Side-chain choices for a nanobody against an Imm10 family immunity protein

A binder facing a mixed surface has to cover nonpolar side chains while giving nearby charged and polar groups new partners for the water they lose. Our target, an Imm10 family immunity protein from an unclassified Streptomyces, poses this problem across a set of strands bordered by loops and helices. Every structure and outcome discussed here comes from computational prediction, not measurement.

The target sequence, possibly one domain of the protein: MSESRQWEVRTVTSSPNVPDDCFVVGISEDTEGSERYFIFQSRLSAPSAQARRLEMDSYCTVTESGDVNYGGLENVVITPASITLYFNEEAVEELSLSGRRVTLGLAPEVDVPLLVSGLRKVLFYGNAEKHPRFHDPFEEG

The starting nanobody: QLQLVESGGGLVQAGGSMRLSCAASRNIRGIVVGWHRQAPGKQRELVAKIYLIDTYYADSVKGRFTISRDNTKNTVYLQMNSLKVEDTAVYYCAARLYFFRGEYWGQGTQVTVSS

Predicted structure:
């Protein structure tokens, strides 16, 4: 089974925004947001009752086209040189993906430890039934 | 590169209604968009914001103002009902793309409520 890298991540952001009650991890092809990206977002506070009723009680994924999906990752695999995202069928449709597996390269300047720690925080927000399996190259003490 | 253009401001009598529009140059569905206002001699204040399914309103406008989004037009609206003289201000649209750090602001649109 061969994997082709779809594009290269050159920019990673992982930060809270307390005034807006959100935590954001972004991976993008460029620094300006004019090309391709995945943004993973959660709240800082617990999901509201309305969010639970609407099944929006997990992180969400946003793409450059503006598509949004909640909790659609099944697995995330990170190596020093790549990140592979495994999406469920619903996410493939909602995010307009070409397939369930997305493999991206990680440019040498990417702070991979920051990416790992950010993703472990944002992707494990809220509804535990939506938490992905997570594999990374580092051993955290 | 995100550009925001406000429209819809003007003169309105107290008790009237007005809708402001904020057209974005790209999709804004997954980011925070807000309306701020600055009255003469006052500091700029957040009036309303929308993030995914969540909305926030300043206490001074709750029940009178409604923020909404039309994703097909990349536009955020502020519907202002039961306007009061104290709502007179320059209204600014702002967006925050957390991923790219920083805020994007429109030019502002004047709302004047006459008694």
């Amino acid at each position: 089974m061969s994997e082709s890298r779809q594009w290269e991540v050159r920019t990673v952001t992982s930060s809270p925004n307390v005034p807006d009650d959100c935590f954001v991890v972004g991976i993008s092809e460029d620094t300006e947001g004019s090309e391709r990206y995945f943004i993973f977002q959660s709240r800082l506070s617990a999901p509201s009752a309305q969010a639970r009723r609407l099944e929006m009680d997990s992180y969400c994924t946003v793409t450059e086209s503006g598509d949004v999906n909640y909790g659609g990752l099944e697995n995330v695999v990170i190596t020093p040189a790549s990140i592979t995202l495994y999406f469920n069928e619903e996410a493939v449709e909602e995010l307009s993906l070409s397939g369930r597996r997305v493999t991206l390269g990680l440019a040498p300047e990417v702070d991979v430890p920051l990416l790992v720690s950010g993703l472990r925080k944002v992707l494990f927000y809220g509804n535990a039934e939506k938490h992905p399996r997570f594999h990374d190259p580092f051993e955290e003490g | 590169q995100l550009q925001l253009v406000e429209s819809g401001g003007g003169l309105v009598q107290a008790g009237g209604s007005m809708r402001l529009s904020c057209a974005a140059s790209r999709n804004i569905r997954g980011i925070v968009v807000g309306w701020h206002r600055q009255a003469p001699g006052k500091q700029r204040e957040l009036v309303a914001k929308i993030y995914l399914i969540d909305t926030y309103y300043a206490d001074s406008v709750k029940g009178r103002f409604t923020i909404s989004r039309d994703n097909t037009k990349n536009t955020v609206y502020l519907q202002m009902n039961s306007l009061k003289v104290e709502d007179t201000a320059v209204y600014y649209c702002a967006a925050r793309l957390y991923f790219f750090r920083g805020e994007y602001w429109g030019q502002g649109t004047q709302v004047t409520v006459s008694s």

Residues are numbered sequentially along each chain, not by an antibody scheme. The nanobody meets the target through three loops, CDR1, CDR2 and CDR3. Each mutant is made from the best design so far, which we call the baseline.

We begin with R29H in CDR1, whose predicted binding outperforms the starting design. The arginine forms a salt bridge with target D67, hydrogen-bonds to the G66 backbone and lies against V68. Histidine keeps the V68 contact and trades the others for a hydrogen bond to target Y70. A compact polar ring may fit here better than a long, flexible cation. The replacement joins the baseline.

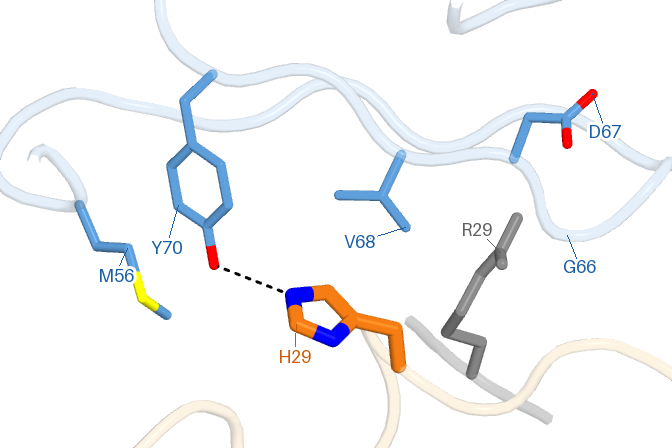
R29H near target G66, D67, V68 and Y70, with the old side chain gray, the new one orange and target residues blue. In every panel, a dashed line is a polar contact in that particular model; the description keeps to bonds found in a majority of the models.

At the same position, H29E gives a weaker predicted hit than the baseline. Histidine reaches target V68 and Y70, whereas the glutamate mutant cannot be placed reliably. Repulsion from nearby target D67 is a plausible cause. We keep histidine.

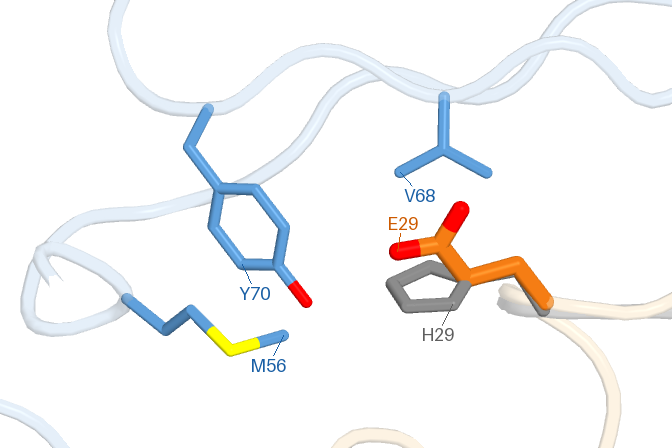
H29E beside target M56, V68 and Y70.

Grafting I53T onto the baseline loosens its modelled grip. This CDR2 isoleucine rests against target Q50 and A51, in a helix, and against M56. Threonine is smaller and more polar, so it probably covers this patch less well, although its own placement is uncertain. Isoleucine stays.

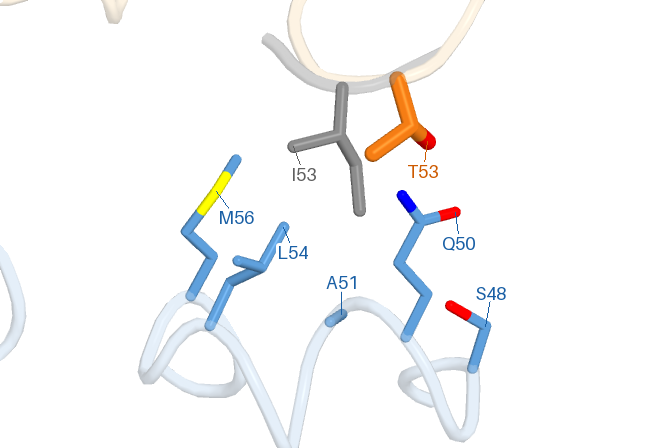
I53T with target Q50, A51, L54 and M56.

Against the baseline, Y51E in CDR2 is predicted to leave the nanobody a far poorer binder. Tyrosine contacts target C22 and R43 and hydrogen-bonds to Q41. The mutant has no dependable structure, but we can infer two costs: losing the ring and bringing a negative charge near target D20. We discard it.

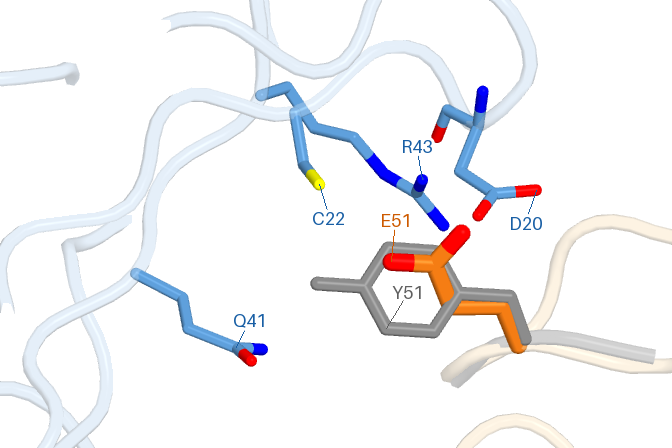
Y51E among target D20, C22, Q41 and R43.

The next mutant combines Y51L with Y98N, F99A and R101P in CDR3, and the prediction is a far better binder. L51 only grazes target Q41. N98 keeps the tyrosine's hydrogen bond to target D20 and its contact with V24, and adds a hydrogen bond to N17. A99 gives up the phenylalanine's spread over target G26, I27 and S28, but still touches I39 and hydrogen-bonds to T13 through its backbone. P101 brushes target T31 and E32, where arginine has no steady partner.

Meanwhile, binder L97 gains contacts with target Y37 and I39, and binder F100 with T13. Smaller side chains may let their neighbours settle onto the strands, though no single replacement can take the credit. All four enter the baseline.

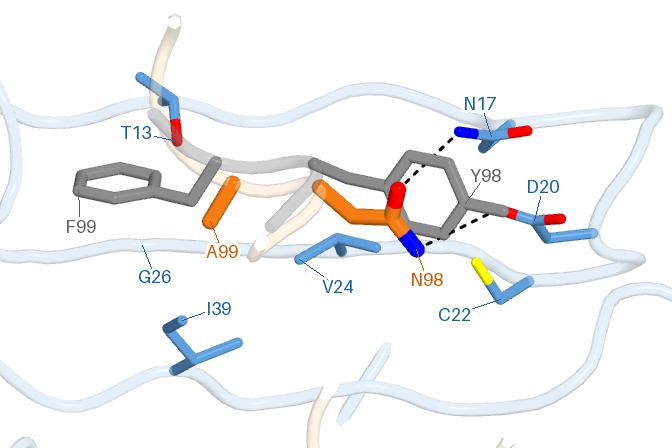
F99A and Y98N with target T13, N17, D20, V24 and I39.

The F100S mutant's predicted binding falls far below the baseline. This CDR3 phenylalanine spans target T13, G26, I27, S28, Y37 and I39, along with loop residues E32 and G33. Serine is too small to cover such an area, which likely explains why no convincing complex emerges. Phenylalanine remains.

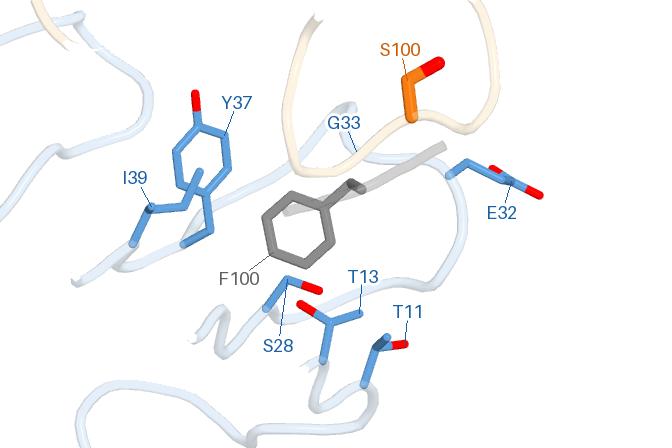
F100S with target T13, S28, E32, G33, Y37 and I39.

With R26V in CDR1 and N98I, A99L and P101S in CDR3, the nanobody is computed to be a much weaker hit. The replacements remove the side chains that hydrogen-bond to the target E64 backbone (R26) and to N17 and D20 (N98). They also enlarge position 99 and release the proline's restraint on the loop. The mutant's placement is unresolved and these effects cannot be separated. None is carried forward.

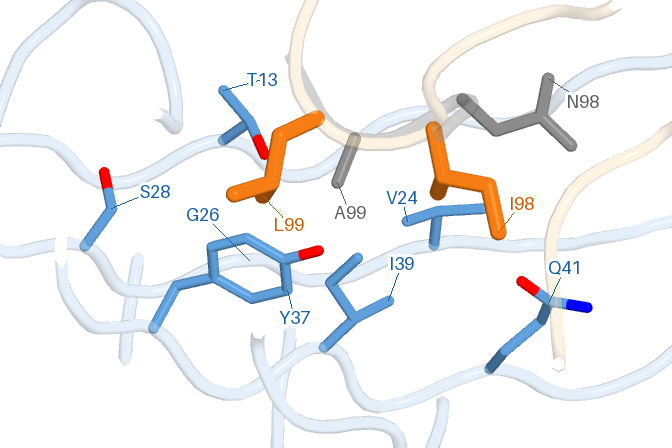
A99L and N98I near target T13, V24, I39 and Q41.

Grafting A99F alone onto the baseline greatly loosens its predicted grip. The ring regains target G26, I27 and S28, but the backbone hydrogen bond to T13 disappears. Binder L97 also loses target I39, and binder F100 loses T13 and G26. In this setting the adjacent phenylalanines seem to compete for one surface. We retain alanine.

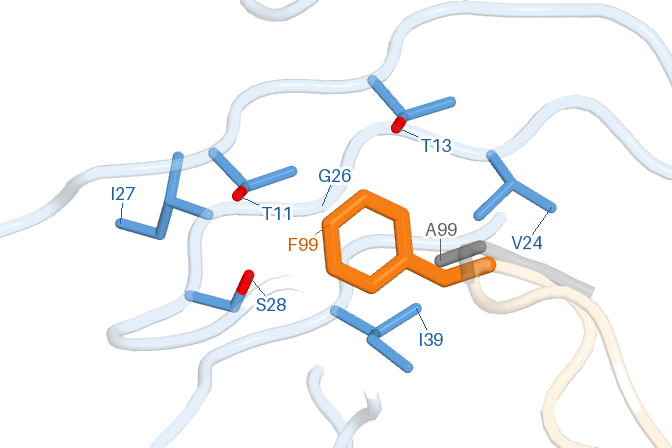
A99F against target T13, G26, I27, S28 and I39.

L52W in CDR2 is predicted to leave binding about the same as the baseline. Leucine lightly touches target Q41, M56, C60, V68 and Y70, while tryptophan sits more firmly against C22, Q41, S42, R43, M56 and C60. The contacts do not explain why fuller packing brings no gain. The baseline keeps leucine.

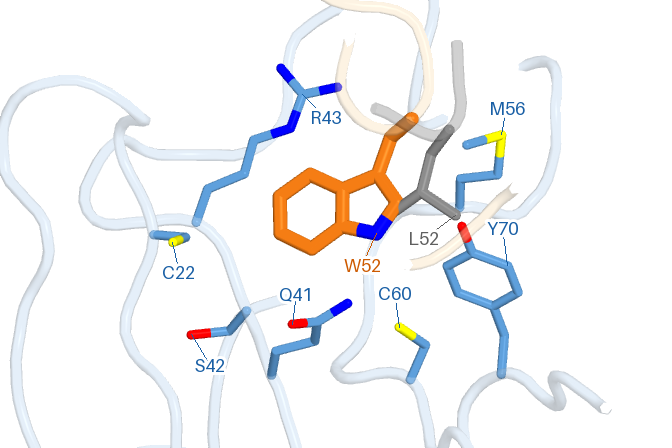
L52W with target C22, Q41, R43, M56 and C60.

G30E in CDR1 is expected to make a far worse binder. Glycine skims target Q41, V62, G66 and V68. Glutamate lies against C60, V62 and V68 and hydrogen-bonds to Y70 and, through its backbone, to Q41. Those bonds may not repay the cost of stripping water from a carboxylate among nonpolar groups. Binder F100 also loses target T13 and I27. Glycine stays.

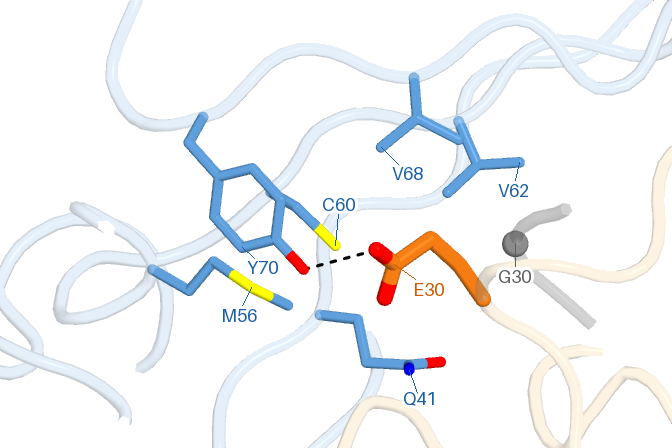
G30E among target Q41, C60, V62, V68 and Y70.

In predicted binding, the CDR1 mutant I31F outperforms the baseline. Isoleucine has no consistent target contact, and phenylalanine only just reaches Y37. Elsewhere, binder N98 gains packing against target N17, and A99 against V24. The benefit may therefore be indirect, arising from how the loops sit. We carry F31 forward.

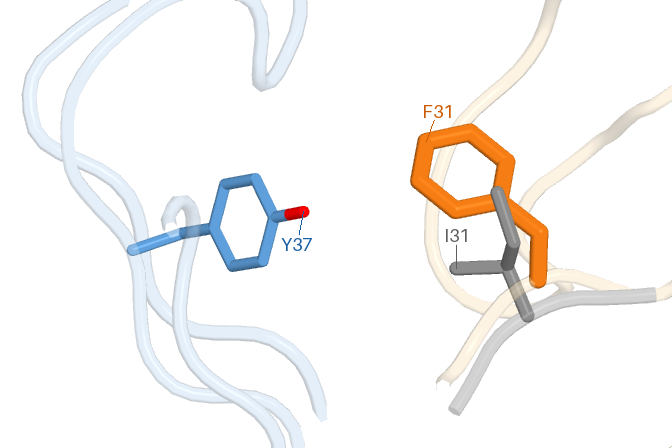
I31F beside target Y37.

Now we repeat A99F on the baseline containing F31, and obtain a comparable predicted hit. The ring again covers target T13, G26, I27, S28 and I39 at the cost of the backbone hydrogen bond, while binder F100 gains target T31 and loses G26 and I39. This time binder L97 loses no contact, which may be part of the difference. The cost of a replacement evidently depends on the surrounding sequence. Without a gain, we keep alanine.

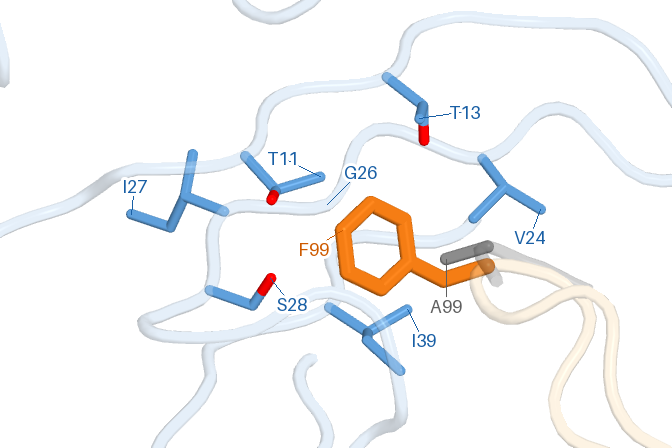
A99F with target T13, V24, G26, S28 and I39.

Grafting H29R, L51Y, A99F and E103D together onto the baseline loosens its computed grip. R29 touches target V68 as histidine does, Y51 hydrogen-bonds to Q41, and position 103 in CDR3 has no steady target contact in either form. F99 spreads over the strands, while binder N98 loses its packing against target N17 and V24, and F100 loses G26. Disturbance of CDR3 may contribute, but the cause is not isolated. The baseline stands.

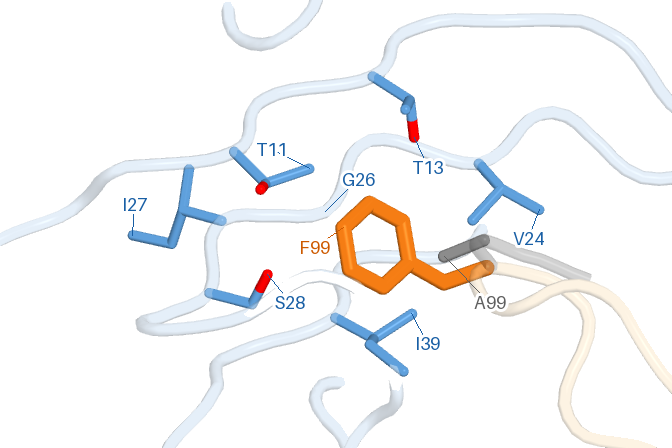
A99F near target T13, G26, S28 and I39.

Against the baseline, D54Q in CDR2 is predicted to yield a better binder. Aspartate forms a salt bridge with target R43. Glutamine lies along that arginine, hydrogen-bonds to it and also bonds to the backbone of target D20. A longer, neutral amide can both donate and accept hydrogen bonds, which may suit an arginine with acidic neighbours, D20 and D21. Although binder A99 loses its bond to target T13 and its V24 contact, Q54 is adopted.

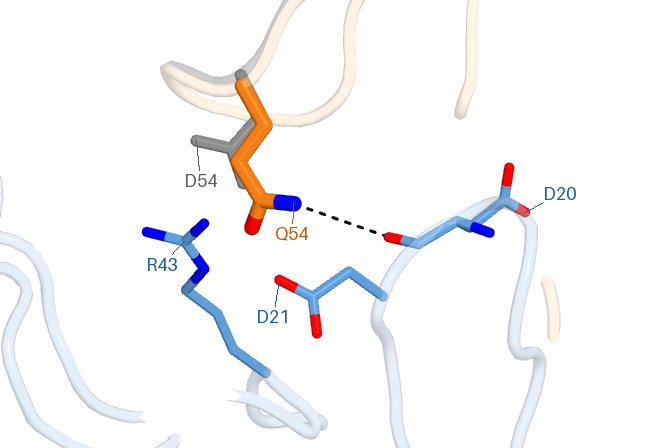
D54Q with target D20, D21 and R43.

Combining H29R, Q54D, N98P and A99F is expected to give a far worse binder. R29 merely brushes target G66 and V68, whereas histidine in this baseline hydrogen-bonds to D67. D54 recovers the salt bridge to target R43 but loses the D20 backbone. Proline cannot supply the asparagine's hydrogen bonds to target N17 and D20, and as F99 covers the strands, binder F100 loses I39. The lost hydrogen bonds are plausible contributors, though we cannot divide the blame. We keep none of these replacements.

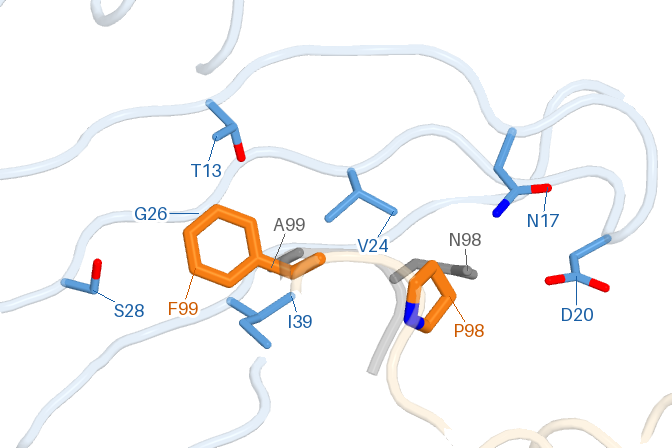
A99F and N98P with target T13, N17, D20, V24 and I39.

The best design overall carries R29H, I31F, Y51L, D54Q, Y98N, F99A and R101P. It is predicted to bind far better than the start, and its interface is modelled with confidence.

Its sequence: QLQLVESGGGLVQAGGSMRLSCAASRNIHGFVVGWHRQAPGKQRELVAKILLIQTYYADSVKGRFTISRDNTKNTVYLQMNSLKVEDTAVYYCAARLNAFPGEYWGQGTQVTVSS

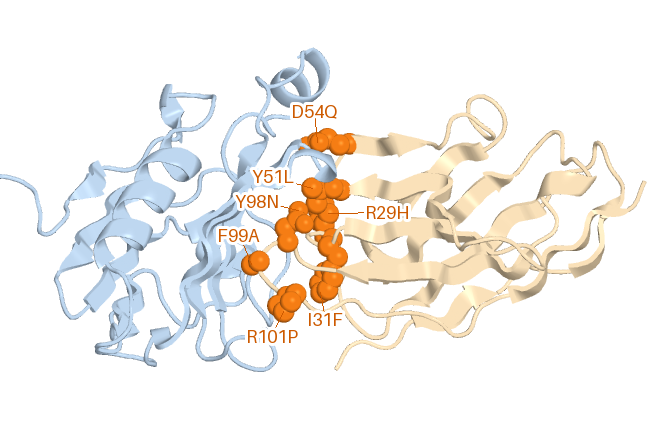
The whole final complex, with the target pale blue, the binder pale orange and side chains that differ from the start as orange spheres.

What does this target want? The predictions favor nonpolar cover in two places: a large aromatic at binder position 100, joined by L97 over target Y37 and I39, and a hydrophobic side chain at 53 against A51, L54 and M56. Around target D20 they favor polar partners, with salt bridges from binder K49 and R96, neither varied here, and hydrogen bonds from amides at 54 and 98. CDR1 does best with histidine at 29, glycine at 30 and phenylalanine at 31. Support for L51, N98 and P101 comes only from combined replacements.

The predictions argue against glutamate at binder positions 29, 30 and 51, and against small polar residues at 53 and 100. Alanine is the safer choice at 99, where phenylalanine is neutral in one background and very costly in another. Added contacts alone are a poor guide, so judge each side chain also by what its neighbours gain or lose.